# What Does This Helical Surface Ask of a Binder?

The target is an HTH gntR-type domain-containing protein from an unclassified Anaerotruncus, and the sequence shown may be only one domain of it. Proteins of the GntR family are typically transcription regulators that bind DNA. Nothing here was measured at the bench: both the structures and the verdicts on binding are computed.

Target sequence: MLKTAPLQIRAYEHLREMIEENQLEDGVIYSETRLAKEIGVSRTPMRDALQKLEQEGLIEILPSRGFQLQAITPERIQKNNQVRSALECYSAVVLTRNFRTPKAQESIRRLGELLGLQRKVFEEDGEISEFVRYDLQFHRTVVESLENEELSKLFCNHVYCIQKLASKSLLHTGRLEATLREHTAIYDAIRTGDLLNIYDITMQHMEITTEINLIDLKEG

Starting binder, a minibinder of 85 residues: SPTPKEIRVANKALVLTIKSYIFWLERRAPSEEVEELKRILEELSKELEKIDPKDGKANRKAARKLQKLIKRVIKLVRKVEKAMQ

Folding the sequences together gives this model.
Amino acid sequence: MLKTAPLQIRAYEHLREMIEENQLEDGVIYSETRLAKEIGVSRTPMRDALQKLEQEGLIEILPSRGFQLQAITPERIQKNNQVRSALECYSAVVLTRNFRTPKAQESIRRLGELLGLQRKVFEEDGEISEFVRYDLQFHRTVVESLENEELSKLFCNHVYCIQKLASKSLLHTGRLEATLREHTAIYDAIRTGDLLNIYDITMQHMEITTEINLIDLKEG
Amino acid sequence: SPTPKEIRVANKALVLTIKSYIFWLERRAPSEEVEELKRILEELSKELEKIDPKDGKANRKAARKLQKLIKRVIKLVRKVEKAMQ
């Protein structure tokens, strides 16, 4: 399938994977021509892929110079986290309302698995990058449980910021254990159908996370 | 060794982590002690904003106040946790 996809789609997916896995560095200008050769595509499909990534807010094209990762500013964090909060809190409420359905139970089982993986990383002093990956998958699972591809696409536009910001915030003393406690509260509310508390629990997690992200960027 | 800026960031992140724990305590065991903890956290945040490495006299005064507030937080958290047993 991927080898038979149009070249611009293959270039886009390759670049997006590089961005999501932190293989590009902030502040570095990358050559379009050099990366096109590494991917195995010509200039035209490479430029098309980069333009799509720029429209999605992941990179900035610098005419005649190449491209770089889009800067994460305090304004961007505030706006992105508001969208993320609206999306994730709504999804958590819907998942909680429907918690008894077979489809919701599949998502709830996955959330429990991810929480167990995060706990294992914490308890065994594992790699922070693994915790960040499971953290992202936890939030993604809540959104994807609604089986609405438009919501999933909106979430995908925030994946880069989520990973970058969590990689910094989770290094603070106590944040791994606190995140486990916060995710456990969300998971328990969802799996028991606790409509009274799910919005506040989820929003409080998002607000604390946003405040730390802003402190890390503005003062860090 | 961490810079004064890095220490300020780490302390602000810690206060937010404690705030998250106090929300958790509130959901399990609401009390006047939890409401007092919320007020103390606001005062801690205000005192952290006063820390300026170039004003040693103000820092000394703020540090003593922070120590008192931290002792009160610890005492109240232990009281709330004991009541939850």

What problem does this site pose? Its helices mix oily side chains (I201, I208, I212, I215) with acids (E177, E182, E211, E219) and bases (R175, R181), and a loop at H172, T173 and G174 lies alongside. A binder must cover the oily patches without leaving charges unanswered. The starting design does this mostly with its first helix. In the model, K5, R8 and K12 sit near the target's E219, L16 covers E211 and I212, T17 meets R175, and R27 reaches I201 and Q204. Which of these side chains could be improved, and which are already needed?

## 1. T17N

What happens when a small hydroxyl side chain in the middle of helix 1 becomes a short amide?

Result: T17N is expected to help, and it becomes the running best. The binder's T17 touched G174 and hydrogen-bonded to R175. N17 keeps the R175 bond, adds one to the backbone of T173, and lies against A178. An amide can both donate and accept hydrogen bonds, which probably suits this polar corner.

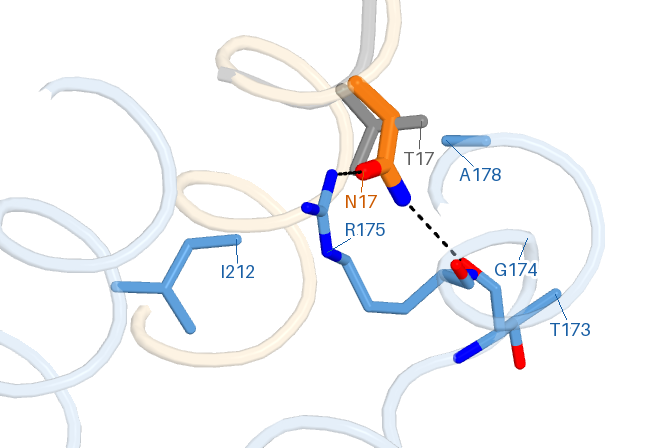
T17N, with the old side chain in gray, the new one in orange, and the target's T173, G174, R175, A178 and I212 in blue. Each close-up shows one of several predicted models, with close polar atoms joined by dashes; the text goes by what most predictions agree on, which may be fewer bonds.

## 2. R8K and W24R

Can one mutation swap a base for another base near the start of helix 1 while a second turns a large aromatic into a base?

Result: The pair is expected to hurt, so the running best stands. R8 had a salt bridge with the target's E219, and K8 hardly reaches it. R24 still lies against R181, as W24 did, but now sets positive charge beside positive charge, a likely drawback. The trial cannot divide the blame between the two.

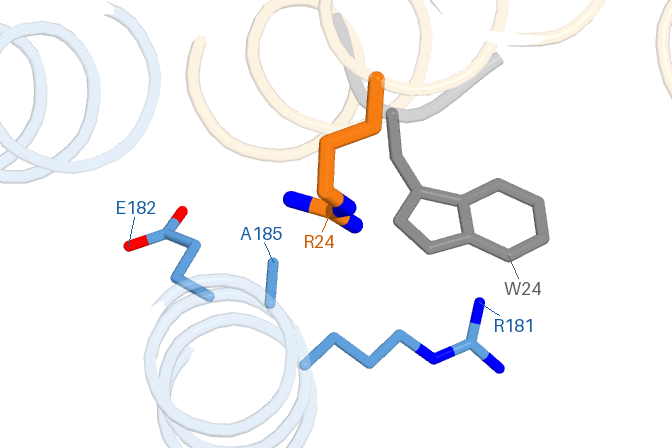
W24R, shown with the target's R181, E182 and A185.

## 3. F23L and I40E

What if F23 on helix 1 gives up its ring for a smaller oily side chain, while I40 on helix 2 becomes an acid?

Result: This pair is expected to help and is carried forward. L23 keeps touching Q204 but loses F23's contact with I208, and position 40 has no steady contact before or after. The gains appear on helix 3, where the binder's R78 pairs with E177 and its E81 with R181. W24 lets go of R181. Why the helix 3 contacts appear is unclear, and neither mutation can claim the credit alone.

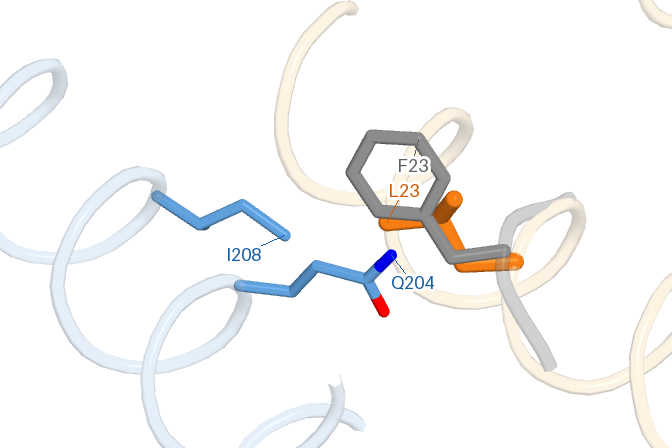
F23L, shown with the target's Q204 and I208.

## 4. R27K

Both side chains are long and positive, so does it matter which one sits at position 27, further along helix 1?

Result: It does seem to matter: R27K is expected to hurt and is dropped. R27 lay against I201 and hydrogen-bonded to Q204. K27 bonds to N197 instead, and L23 loses its touch on Q204 as well. Arginine's broader, flatter head group may simply cover this patch better.

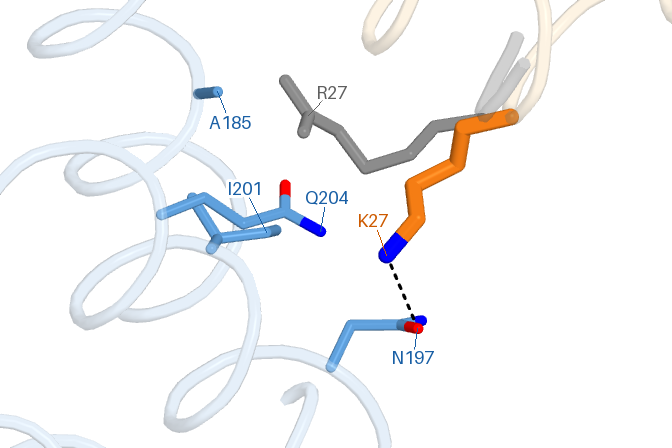
R27K, shown with the target's A185, N197, I201 and Q204.

## 5. N17Y and V77S

Would a big aromatic serve at position 17, if V77 on helix 3 becomes a small polar residue at the same time?

Result: Together they are expected to hurt badly, and the running best is kept. N17 had been bonded to R175 and the backbone of T173. With both changes made, the model finds no placement it can trust, so there are no new contacts to interpret. Tyrosine's bulk is a plausible culprit, but V77S remains a suspect.

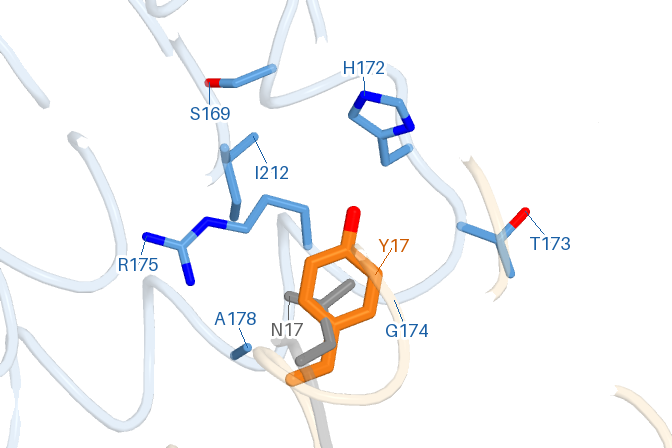
N17Y, shown with target residues including H172, T173, G174, R175 and A178.

## 6. L16K and R28I

L16 sits mid-helix 1 and R28 near that helix's far end. What if the oily one turns basic and the basic one turns oily?

Result: The swap is expected to hurt, and neither mutation is kept. On paper K16 looks good: it still covers E211 and I212, adds I215, and forms a salt bridge with E211. I28 has no steady contact, where R28 had only a faint one with D188. The contacts do not explain the loss, though burying a charge among isoleucines may carry a cost.

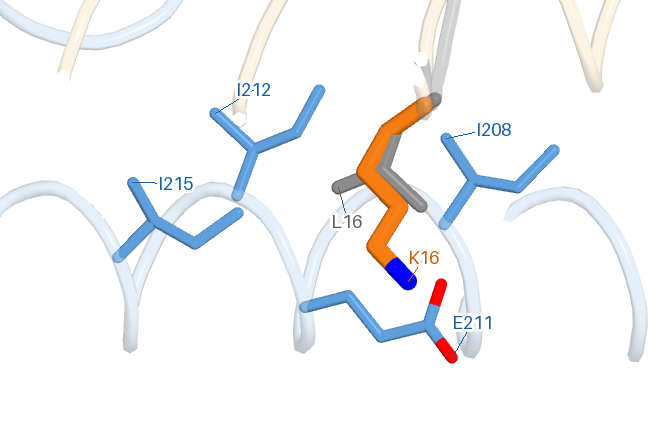
L16K, shown with the target's I208, E211, I212 and I215.

## 7. R8E and S20G

What if position 8 reverses its charge while S20, further along the same helix, loses its side chain?

Result: A large loss is predicted, and the running best is unchanged. R8's salt bridge with E219 disappears, and the binder's K5 and K12 lose their contacts with that residue too. S20's hydrogen bond to E182 also goes, leaving G20 with only a faint touch. An acid facing the acidic E219 probably repels it, but S20G may share the blame.

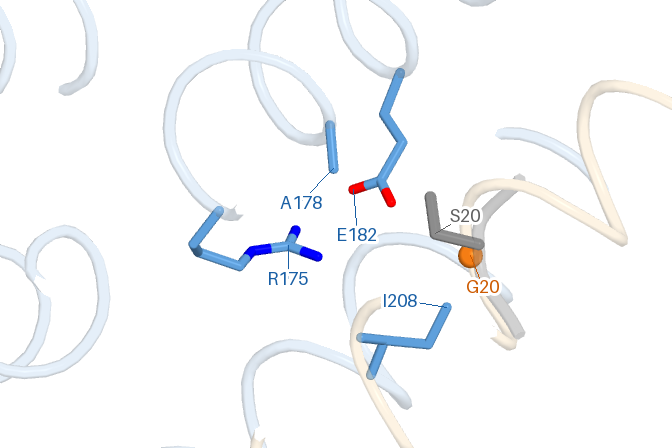
S20G, shown with the target's R175, A178, E182 and I208.

## 8. N17D and Y21L

Aspartate is nearly the same size as asparagine, but charged. Can it replace N17 while Y21, one turn along, becomes leucine?

Result: The double mutant is expected to hurt badly and goes no further. D17 does gain a salt bridge with R175, yet it loses the bond to the backbone of T173. L21 touches E177, A178 and R181 but cannot make the hydrogen bond Y21 had with E177. Losing those polar links may outweigh the new charge pair, though the two changes are not separated.

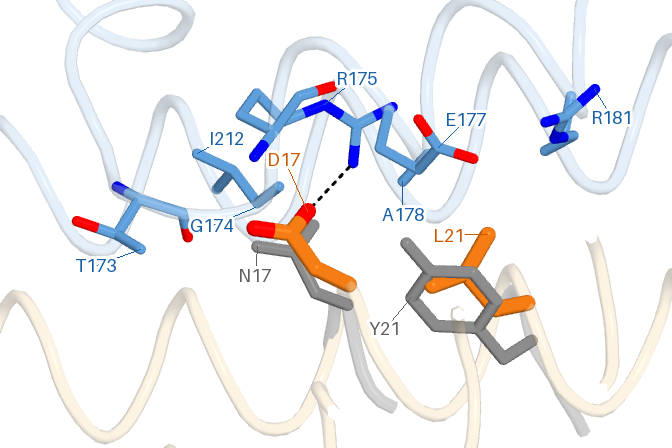
N17D and Y21L, shown with target residues including T173, R175, E177, A178 and R181.

## 9. K5N

Near the start of helix 1, can K5 trade its long charged chain for a short amide?

Result: Little change is expected either way, so the running best keeps K5. The lysine lay against E219, while N5 hydrogen-bonds to that residue's backbone. One contact seems to stand in for the other, and R8 and K12 still supply positive charge nearby.

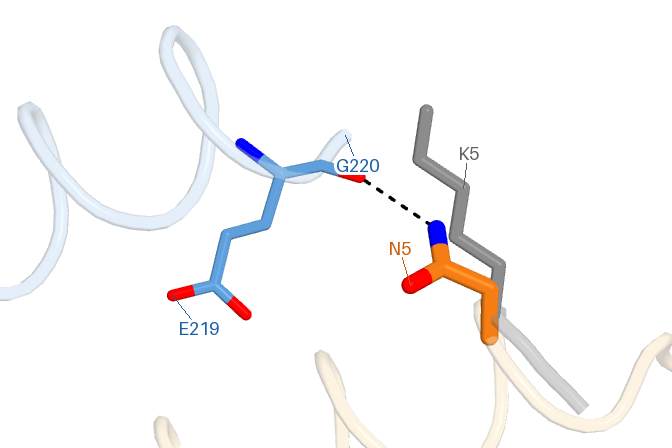
K5N, shown with the target's E219 and G220.

## 10. E81Y

On helix 3, what if the acid E81 becomes a neutral aromatic?

Result: This single change is expected to hurt badly, and it is rejected. E81 had a salt bridge with the target's R181, whereas Y81 finds no steady partner. K5 also loses its contact with E219. The likeliest reading is that R181 needs a negative charge opposite it.

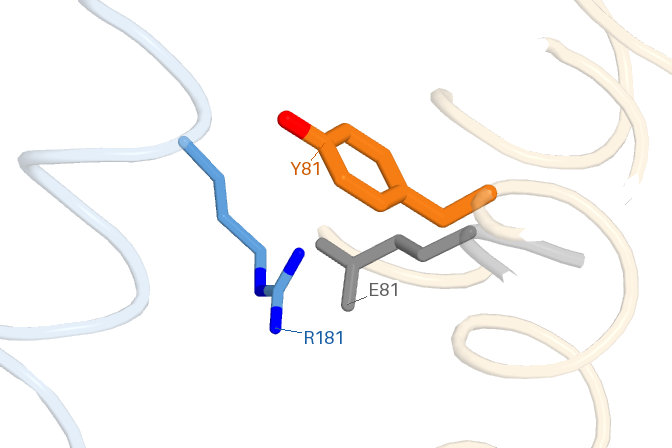
E81Y, shown with the target's R181.

## 11. Y21K and E81V

Two positions near R181 change together: Y21 becomes basic and E81 becomes oily. Can the site adapt?

Result: Apparently not: the prediction is again a large loss, and the running best holds. Y21 had bonded to E177 and lain against R181, which E81 paired with. The variant has no reliable modelled placement, so its own contacts are unknown. Removing an acid and adding a base near an arginine is a plausible cause.

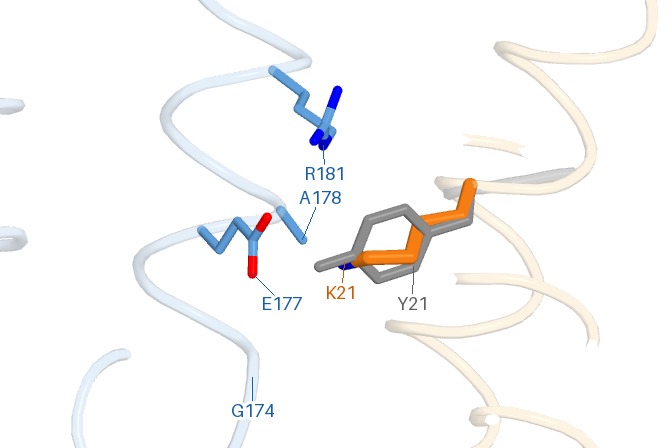
Y21K, with the variant laid onto the earlier design's pose, shown with the target's G174, E177, A178 and R181.

## 12. N17Q

Glutamine carries the same amide as asparagine on a chain one carbon longer. Does position 17 notice?

Result: Strongly, it seems: N17Q is expected to hurt badly, and N17 stays. Q17 still lies against G174 and R175, but both of N17's hydrogen bonds, to R175 and to the backbone of T173, are gone. The extra length probably puts the amide in the wrong place. Because this mutation came alone, the loss belongs to it.

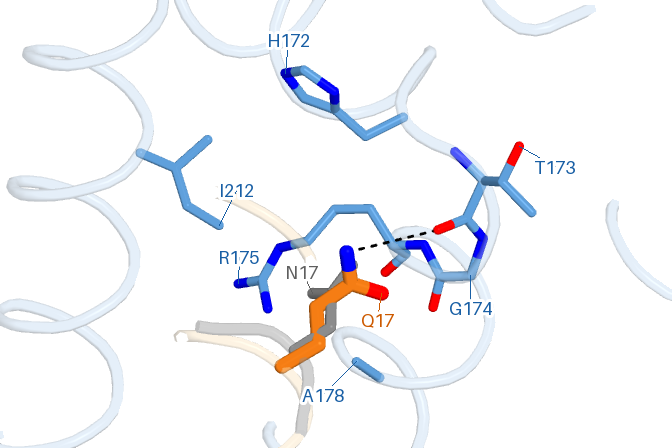
N17Q, shown with target residues including H172, T173, G174, R175 and A178.

## 13. A13V

Is there room for slightly more oily bulk at A13, one turn before N17?

Result: The mutation is expected to help, and V13 joins the running best. A13 touched only H172, while V13 reaches both H172 and I212. N17 loses its bond to the backbone of T173 but keeps the one to R175. Covering more of an oily isoleucine is the probable benefit.

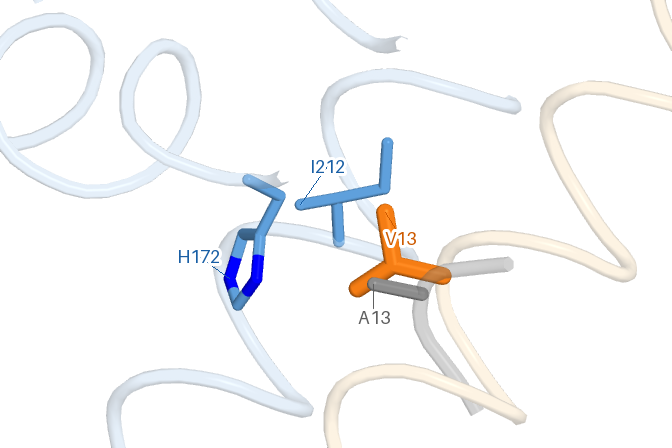
A13V, shown with the target's H172 and I212.

## 14. L23D and R78V

What if L23 becomes an acid while R78, on helix 3, becomes oily?

Result: The pair is expected to hurt and is set aside. D23 still touches Q204, as L23 did, and position 78 has no steady contact in either version. The contact list therefore does not account for the drop. A charge where an oily side chain sat is one possible cause.

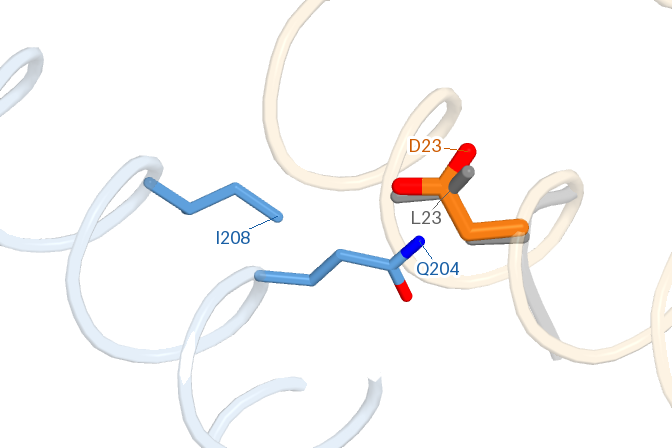
L23D, shown with the target's Q204 and I208.

## 15. R8K

Tried now on its own, does the exchange of arginine for lysine at position 8 matter?

Result: Hardly at all, according to the prediction, and R8 stays in the running best. The salt bridge with E219 is lost and K8 makes no steady contact in its place. K5 and K12 may supply enough positive charge around E219 to cover the gap.

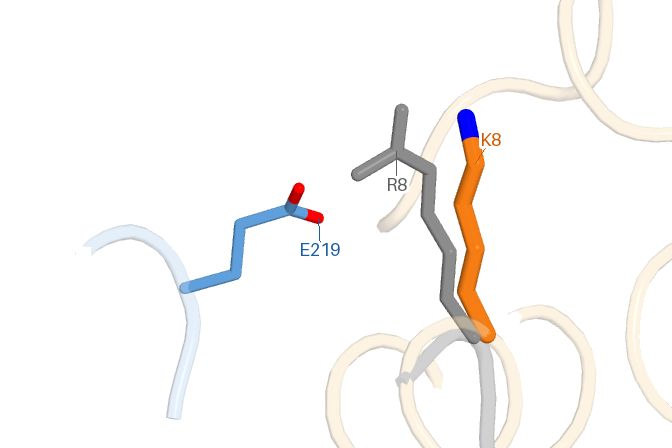
R8K, shown with the target's E219.

## 16. N17W and Y21T

Can the largest side chain of all fit at position 17 if Y21 shrinks to threonine?

Result: The combination is expected to hurt badly, and the running best is untouched. N17 had bonded to R175 and Y21 had lain against R181. The variant yields no dependable placement, so its contacts cannot be read. Too much bulk at 17 and too little at 21 are both reasonable suspects.

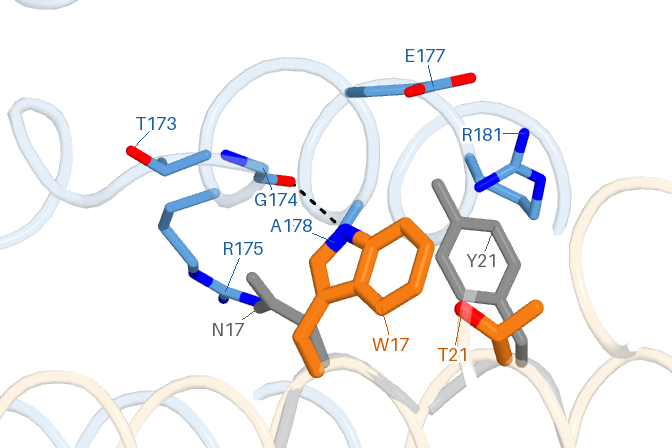
N17W and Y21T, shown with target residues including T173, R175, E177, A178 and R181.

## What this target wants from a binder

The overall best is the design carrying T17N, F23L, I40E and A13V, which is predicted to be far better than the start.

Final binder: SPTPKEIRVANKVLVLNIKSYILWLERRAPSEEVEELKRELEELSKELEKIDPKDGKANRKAARKLQKLIKRVIKLVRKVEKAMQ

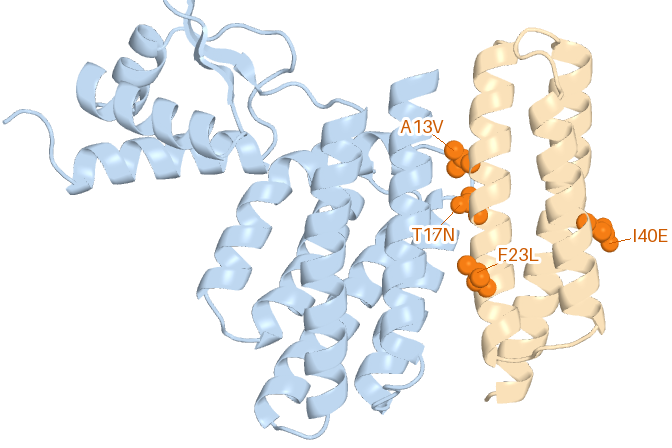
The whole final complex, with the target in pale blue, the binder in pale orange, and the side chains that differ from the start as orange spheres.

The predictions favor a first helix that carries most of the interface. Position 17 is the most exacting: they favor a short, neutral amide beside R175. Glutamine fails there alone, while aspartate, tyrosine and tryptophan fail only in company. Position 13 favors modest oily bulk against H172 and I212.

Position 21 favors tyrosine near R181. Leucine, lysine and threonine all do badly there, though always alongside another change. Position 81, on helix 3, favors an acid to pair with R181, and losing it alone is predicted to be costly. Position 27 favors arginine over lysine, to cover I201 and reach Q204.

Around E219, positive charge at 5, 8 and 12 suits the acid, with some tolerance: K5N and R8K each change little alone. An acid at 8 is best avoided, although its one test included S20G. Leucine looks sensible at 16 and 23, but the evidence comes from paired mutations.

The broader lesson is that a new contact is not a guarantee. K16 and D17 each gain a salt bridge in designs predicted to be worse, so the predictions favor matching charge, size and polarity together.